Mutating an antibody Fv against the omega subunit of bacterial RNA polymerase

The binder covered a surface of the bacterial DNA-directed RNA polymerase subunit omega made of a short strand, the helices beside it, and a loop that mixed charged and hydrophobic side chains. The binder was an antibody Fv, and its VH and VL chains are each numbered sequentially here, without an antibody numbering scheme. All structures and effects were computed by modelling the complexes and comparing their interfaces; none was measured.

Target sequence: MNVELIEKARVRVPSIPVLVNLVSKRVRQLNMGERPFVKPLSADEDKSDIALREIADGLLIAEVDFGAIARAEAAHSRWSE

Starting Fv: VH: QVQLVQSGAEVKKPGSSVKVSCKASGGILDTPLFSWVRQAPGQGLEWMGWITTFTGNTNYAQKFQGRVIITADESSNTAYMELNSLKSEDTAVYYCAKPPLERRGGIKTVSTGGLIIWGQGTMVTVSS VL: DIVLTQTPLSLPVSLGDQASISCRSSQSLLYSDGNTYLHWYLQKPGQSPKLLIYKVSNRFSGVPDRFSGSGSGTDFTLKISRVEAEDLGVYFCSQNLESPDYTFGAGTKLELK

In silico complex, binder last:
Amino acid sequence: MNVELIEKARVRVPSIPVLVNLVSKRVRQLNMGERPFVKPLSADEDKSDIALREIADGLLIAEVDFGAIARAEAAHSRWSE
Amino acid sequence: QVQLVQSGAEVKKPGSSVKVSCKASGGILDTPLFSWVRQAPGQGLEWMGWITTFTGNTNYAQKFQGRVIITADESSNTAYMELNSLKSEDTAVYYCAKPPLERRGGIKTVSTGGLIIWGQGTMVTVSS
Amino acid sequence: DIVLTQTPLSLPVSLGDQASISCRSSQSLLYSDGNTYLHWYLQKPGQSPKLLIYKVSNRFSGVPDRFSGSGSGTDFTLKISRVEAEDLGVYFCSQNLESPDYTFGAGTKLELK
């Protein structure tokens, strides 16, 4: 994993265990053929680096406290409303 | 819900530059991603580029590469589009637009279903 | 860049007519995840564009069921089963196969005869 990308992603996901879990989930999705949200730098770019760039850019977020995030979303606004 | 509010109309001379602002407010499921799209009078939509306010990372449509500069201020949740070396054919309404977040596989991601949130548009007129 | 070609550019109709608008892509919009990243927007006079259909055939929330989308690969169609006055405006197809980048078709103006 690229150390510079880890540090950029940690601005958004400060917890290393949470960050590693999020990257692991996203790498599995990419391995299954899901579309990246950032353009890969090459056909061979490491998928964990892709995930770190997605996190740093705010195109992915962690769901560590799913209930708290859902309650906050319910309280403020709804996309489908 | 997220609202995008753009700066006011501008009248510019050929050869000058214009900078349009777009401020996002009012929502909690917002993405840091802003796209800029323009529309000349009676013409279609042209996507110009995007920025993420988180990193300042951009990508520009090839037609505008070298003339457009998109910037952002994360603290004010505002994106800016600057178009240089203006010509009369740059007369258009300039829109900012953004996708929302959506939930996928236990992860929140940018929506893949298109640009749903649009600003009101900013008319830029380039005339001698 | 991926080019989207819409036909016709102008589509005169009477209210109650069926309307059909075509969009052709310079390359397939199918991604390996099984999704096809072709969308339709309507811009009514004096308004910002609004999403109608995403990923070929999915109606966005609040879009009447008289709007339907179809197609695959490079060839796509938007149909309006019975045109109403509120449907008049310019229809654009759009693609975001290489997210988050977009391109748009030139538009089809749906207007009264």
């Amino acid at each position: 994993m690229n150390v510079e990308l880890i540090e950029k992603a940690r601005v958004r996901v400060p917890s290393i265990p949470v960050l590693v879990n999020l990257v692991s989930k996203r790498v599995r999705q990419l391995n299954m053929g899901e579309r990246p949200f950032v353009k890969p730098l090459s056909a061979d770019e490491d998928k964990s680096d892709i995930a770190l760039r997605e996190i740093a850019d705010g195109l992915l977020i962690a769901e560590v406290d799913f209930g708290a995030i859902a309650r906050a979303e319910a309280a403020h606004s709804r996309w489908s409303e | 819900q997220v609202q995008l509010v753009q700066s006011g109309a501008e009248v510019k001379k050929p050869g000058s530059s214009v900078k349009v602002s777009c401020k996002a407010s009012g929502g909690i499921l917002d993405t840091p991603l802003f796209s800029w799209v323009r529309q000349a009078p009676g013409q279609g939509l042209e996507w110009m580029g995007w920025i993420t306010t988180f990193t300042g990372n951009t990508n520009y449509a090839q037609k505008f590469q070298g003339r457009v500069i998109i910037t952002a201020d994360e603290s004010s949740n505002t994106a800016y589009m600057e178009l240089n070396s203006l010509k009369s054919e740059d007369t258009a309404v300039y829109y900012c637009a953004k996708p929302p977040l959506e939930r996928r596989g236990g992860i929140k991601t940018v929506s893949t279903g298109g640009l749903i949130i649009w600003g009101q548009g900013t008319m830029v007129t380039v005339s001698s | 860049d991926i080019v989207l070609t819409q036909t016709p550019l102008s589509l005169p109709v009477s209210l109650g007519d069926q309307a059909s608008i075509s969009c052709r892509s310079s390359q397939s919009l199918l991604y390996s995840d099984g999704n096809t990243y072709l969308h339709w927007y309507l811009q009514k006079p004096g308004q910002s564009p609004k999403l109608l259909i995403y990923k070929v055939s999915n109606r966005f929330s609040g879009v009447p069921d008289r709007f339907s989308g179809s197609g695959s690969g490079t060839d796509f169609t938007l149909k309006i089963s019975r045109v109403e006055a509120e449907d008049l405006g310019v229809y654009f197809c759009s693609q975001n196969l290489e997210s988050p980048d977009y391109t748009f078709g030139a538009g089809t103006k749906l207007e009264l005869k």

In the starting model, CDR-H3 paired backbone to backbone with target L59 and I61, CDR-H2 gathered around target D57, and VL met the loop at target R35. Each candidate carried one mutation and was compared with the parent sequence, meaning the best design up to that point.

1. The thing to know about VL S99T is that it left the predicted interaction with the target about the same. In CDR-L3, the serine had only grazed target R35, P36 and F37. Threonine, larger by a methyl group, hydrogen-bonded to R35 and the P36 backbone and rested against F37. Elsewhere, VH K108 lost its packing against target I61. The new local contacts brought no net gain, and the parent sequence stayed.

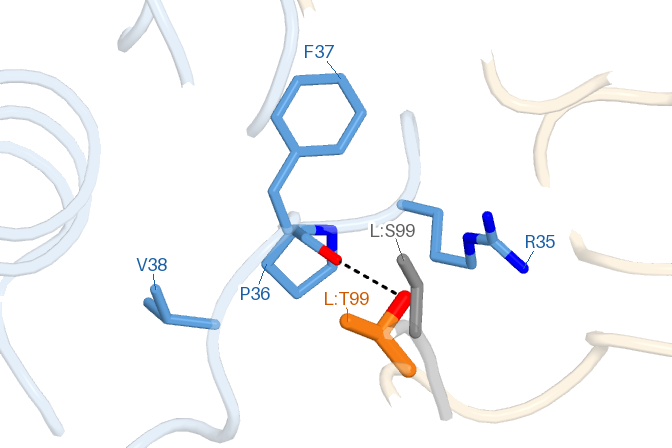
VL S99T beside target R35, P36, F37 and V38, with the old side chain gray, the new one orange and the target's residues blue. Only one of the repeated predictions is pictured each time, with dashes for its possible hydrogen bonds; the text follows the consensus of the predictions, so the two can differ.

2. In the VH T109Y variant, the predicted interaction was strengthened. This CDR-H3 threonine had sat against target F37 and L60. Tyrosine kept those contacts and reached the helix residue Q29, touching it and forming a hydrogen bond. Backbone-directed bonds also appeared from VH G106 to target E63 and from VL S99 to target F37. A ring with a polar tip seemed to suit a hydrophobic patch with an amide at its edge. This candidate became the parent sequence.

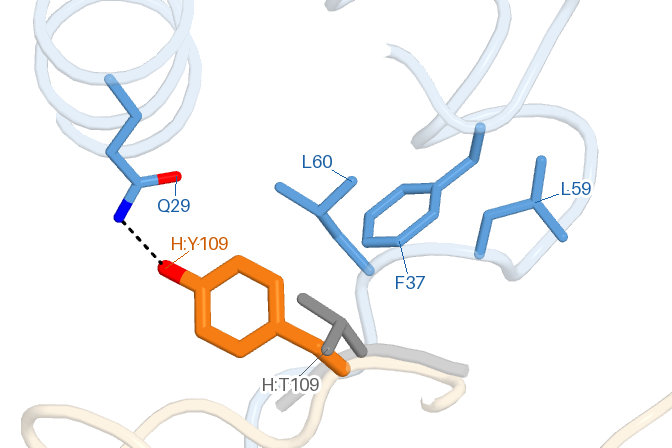
VH T109Y with target Q29, F37, L59 and L60.

3. Predicted affinity for VH Y109P was compromised. Proline still touched target F37 but gave up L60 and all contact with Q29, and VL S99 lost its bond to the target F37 backbone. The small, nonpolar ring probably could not span the patch as tyrosine had, and it may also have constrained a loop that paired with the target strand. Tyrosine was kept.

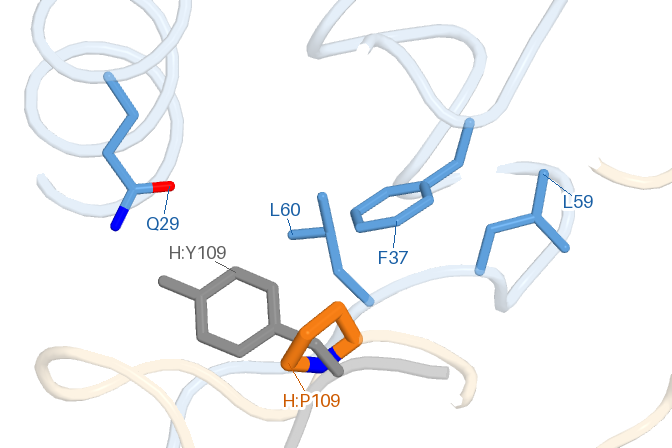
VH Y109P with target Q29, F37, L59 and L60.

4. What stood out about VH T112E was that it strengthened the modelled interaction. The threonine, in CDR-H3, had lain against target R35 and F37, whereas glutamate held no consistent contact in this candidate. The contacts therefore did not explain the gain, although a negative charge near R35 could plausibly have helped. The mutation joined T109Y in the parent sequence.

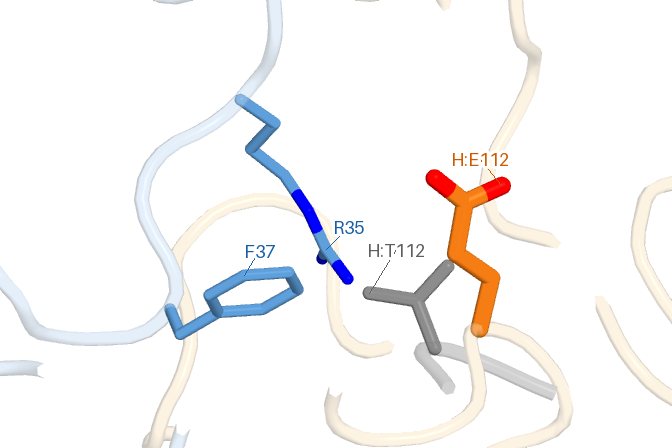
VH T112E with target R35 and F37.

5. In the VL Y31D variant, the predicted interaction was greatly weakened. Both the CDR-L1 tyrosine and its replacement touched target R35, but aspartate formed no salt bridge with it. VL E98 gained a salt bridge to target K39, while VL S99 lost its bond to the target F37 backbone. These shifts hardly accounted for so large a drop. Possibly the arginine was better served by a broad aromatic face, or the new acid sat poorly near target E34. The mutation was discarded.

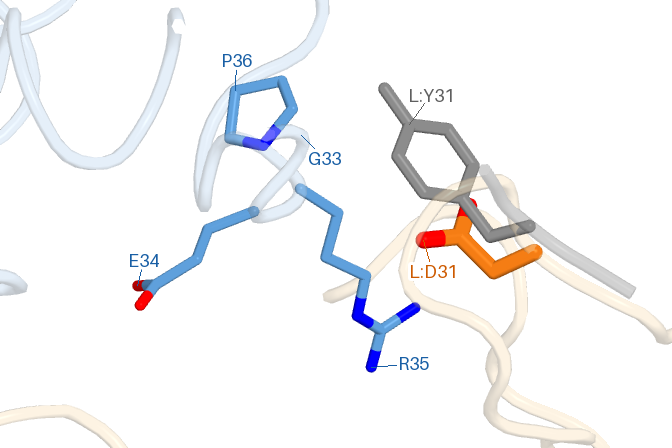
VL Y31D with target G33, E34, R35 and P36.

6. For VH N57R, predicted affinity was essentially unaltered. The CDR-H2 asparagine had hydrogen-bonded to target D57. Arginine made a salt bridge there instead, but also brought its charge close to target R53, so attraction and repulsion may have cancelled. The bond from VL S99 to the target F37 backbone vanished here too, suggesting that its loss alone was not costly. Asparagine remained in the parent sequence.

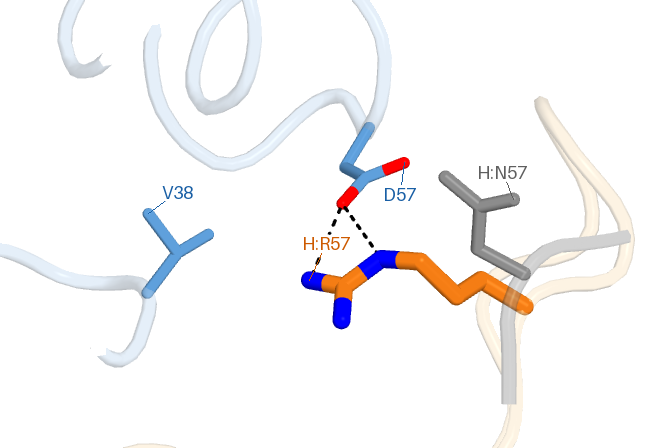
VH N57R with target V38 and D57.

7. VH L101Y turned out to strengthen the predicted interaction. The CDR-H3 leucine had only brushed target G58, L59 and I61. Tyrosine settled against G58 and I61 and hydrogen-bonded to the G58 backbone. Glycine leaves its backbone accessible, which probably suited a long, flat side chain ending in a hydroxyl. The mutation was carried forward with T109Y and T112E.

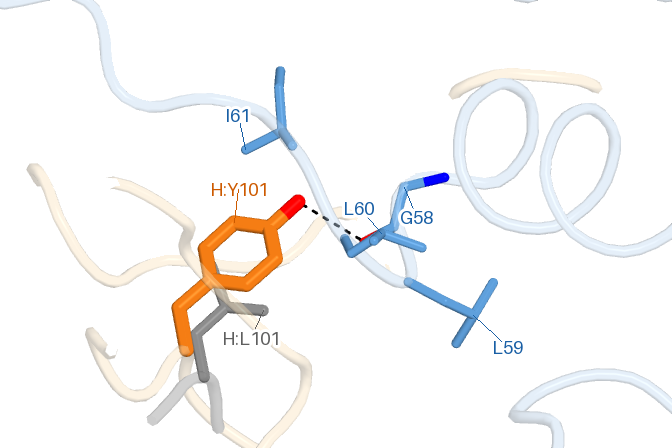
VH L101Y with target G58, L59, L60 and I61.

8. With VH K108V, the modelled interaction was weakened. Like lysine, valine at this CDR-H3 position paired its backbone with target I61 and touched I61 and E63. It also reached target F66, as did VH R103, and VH L29 met target I69. The added contacts did not explain a loss. Removing a positive charge near acidic E63 may have mattered, though the lysine had shown no salt bridge. Lysine was retained.

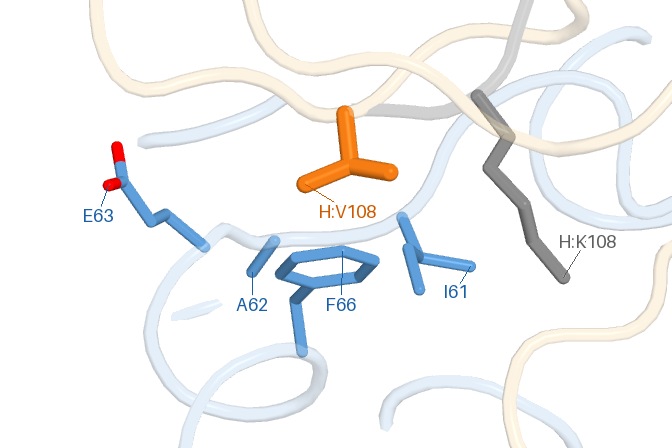
VH K108V with target I61, A62, E63 and F66.

9. Predicted affinity for VL D33N was about unchanged. In CDR-L1, aspartate and asparagine alike only skimmed target G33, E34 and R35, and the neighbouring VL S32 lost its hydrogen bond to the target G33 backbone. The charge at this peripheral position seemed to matter little, and the parent sequence stood.

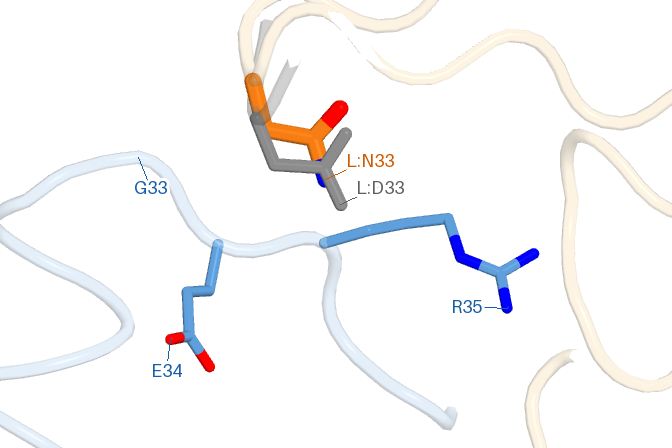
VL D33N with target G33, E34 and R35.

10. VL D33Q likewise left the predicted interaction much as it was. The longer amide made no lasting contact, where aspartate had at least been near the loop. VL Y31 gained contact with target G33 and VL N96 a hydrogen bond to target R35, while VL S32 again lost its bond to G33. These small rearrangements apparently balanced out, and the mutation was not adopted.

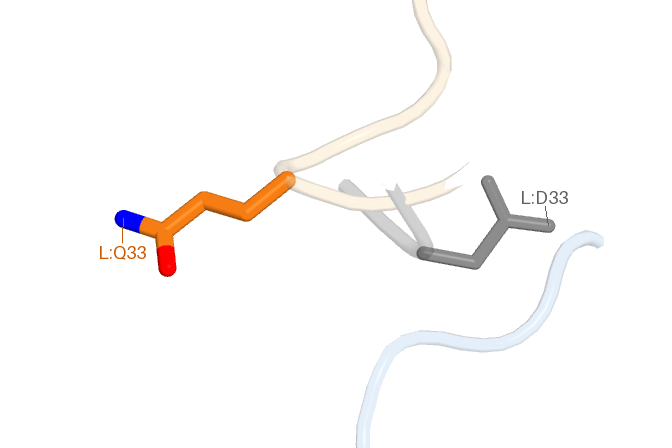
VL D33Q, with the old binder laid onto the new pose and no target residue close enough to be drawn.

11. In the VH Y109F variant, the predicted interaction was weakened. Phenylalanine kept the ring against target F37 and L60 but could not hydrogen-bond to Q29. Because the side chains differ only by a hydroxyl, this was good evidence that the polar tip contributed. It also fitted the proline result, in which the same bond had gone. Tyrosine stayed.

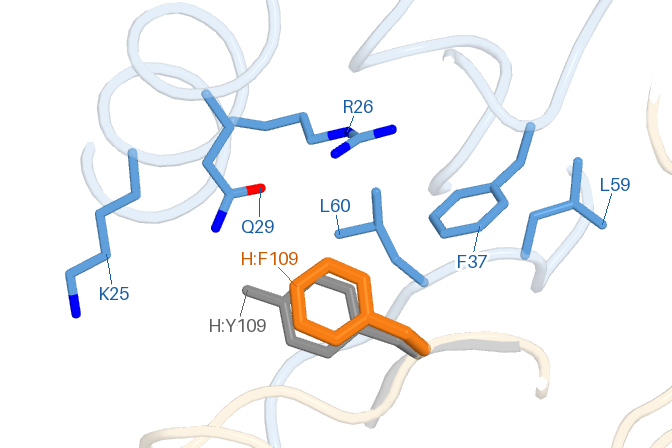
VH Y109F with target K25, R26, Q29, F37, L59 and L60.

12. For VL D33H, computed affinity was roughly unaltered. Histidine lost the aspartate's faint contact with the loop and found no stable partner, and VL S32 once more lost its bond to target G33. An acid, either amide and an imidazole had now performed alike, as expected of a position that contributed little. The parent sequence kept aspartate.

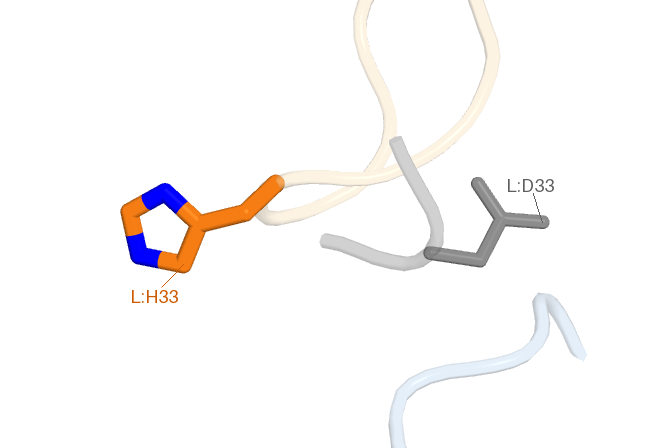
VL D33H, with the old binder laid onto the new pose and no target residue close enough to be drawn.

13. The thing to know about VH Y101I is that it greatly weakened the predicted interaction. Isoleucine maintained no contact with the target, forfeiting the bond to the G58 backbone and the packing against G58 and I61. VH V110 and VL S99 also came away from target F37. Like the original leucine, isoleucine probably lacked the reach and polar tip that this site favored, although ring and hydroxyl were not tested separately. Tyrosine was retained.

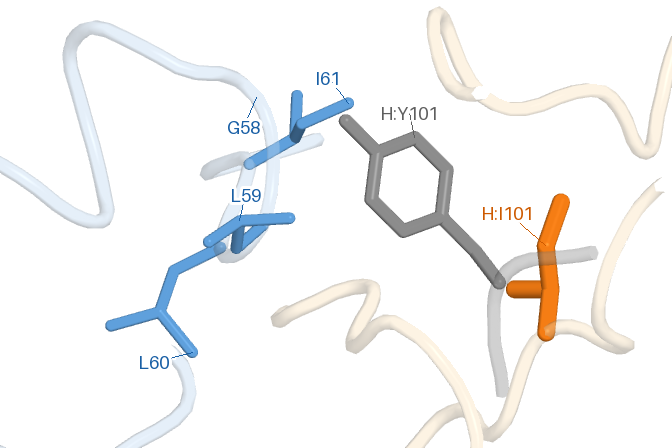
VH Y101I with target G58, L59, L60 and I61.

14. In the VL Y37F variant, the modelled interaction was preserved. Either ring at this CDR-L1 position lay against target R35, and the only loss was the bond from VL S32 to target G33. Unlike the hydroxyl of VH Y109, this one had shown no bonding partner on the target, which probably made it dispensable. With no gain, the parent sequence was unchanged.

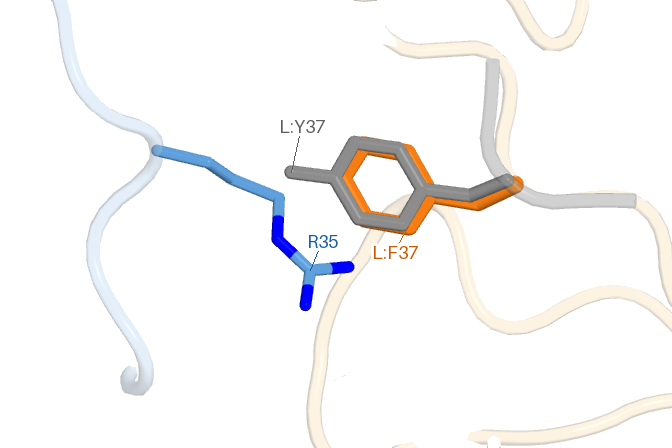
VL Y37F with target R35.

15. Predicted affinity for VL L97W stayed about level. This CDR-L3 residue bonded to target R35 through its own backbone, and tryptophan did so just as leucine had. VL D33 gained contact with target E34, and VL E98 with target K39. The large ring itself found no new partner, which may be why it added nothing. Leucine was kept.

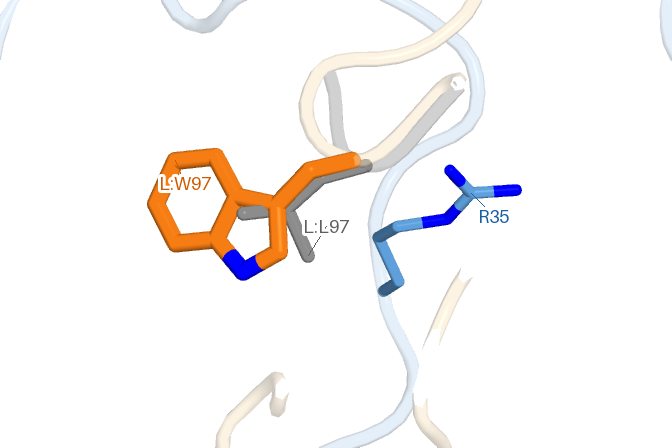
VL L97W with target R35.

16. VH G105E made little difference to the predicted interaction. The CDR-H3 glycine had scarcely reached target K25, and glutamate formed a salt bridge with it, while VL S32 lost its bond to target G33. A surface ion pair competes with water and restricts flexible side chains, so its net benefit may have been small. The mutation was not carried forward.

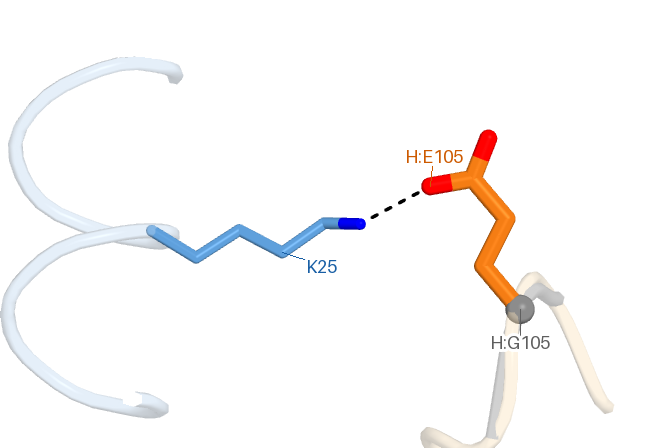
VH G105E with target K25.

The best design overall carried VH L101Y, T109Y and T112E, with VL unchanged. Its predicted interaction was far better than that of the starting Fv, and its interface was modelled with confidence. In this model VH E112 formed a salt bridge with target R35, lending some support to the charge explanation for candidate 4.

Final Fv: VH: QVQLVQSGAEVKKPGSSVKVSCKASGGILDTPLFSWVRQAPGQGLEWMGWITTFTGNTNYAQKFQGRVIITADESSNTAYMELNSLKSEDTAVYYCAKPPYERRGGIKYVSEGGLIIWGQGTMVTVSS VL: DIVLTQTPLSLPVSLGDQASISCRSSQSLLYSDGNTYLHWYLQKPGQSPKLLIYKVSNRFSGVPDRFSGSGSGTDFTLKISRVEAEDLGVYFCSQNLESPDYTFGAGTKLELK

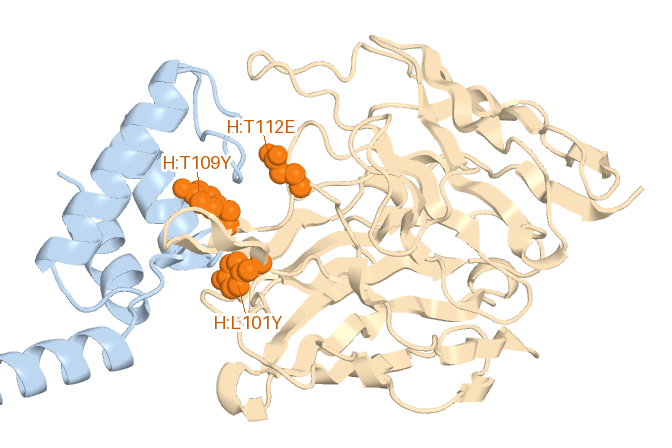
The whole final complex, with the target pale blue, the binder pale orange and the side chains that differ from the start as orange spheres.

Taken together, the predictions favored a CDR-H3 that paired its backbone with the target strand through VH G106, K108 and V110 and presented tyrosines alongside. VH Y101 covered target G58 and I61 and bonded to the G58 backbone, while VH Y109 covered F37 and L60 and bonded to Q29. Lysine was preferred to valine at VH 108, near target E63. Around target R35, the models favored glutamate at VH 112, tyrosine at VL 31 and either tested ring at VL 37. The CDR-H2 contacts with target D57 and R12 persisted from start to finish, but were little probed.

The predictions argued against aliphatic residues at VH 101, proline or phenylalanine at VH 109, and aspartate at VL 31. They were indifferent to the substitutions tried at VL 33, 97 and 99, and to new salt bridges from VH 57 and 105. On this target, an extra contact was no guarantee of a better predicted interface; the most readily explained gains came from rings that covered a nonpolar patch and ended in a hydrogen bond.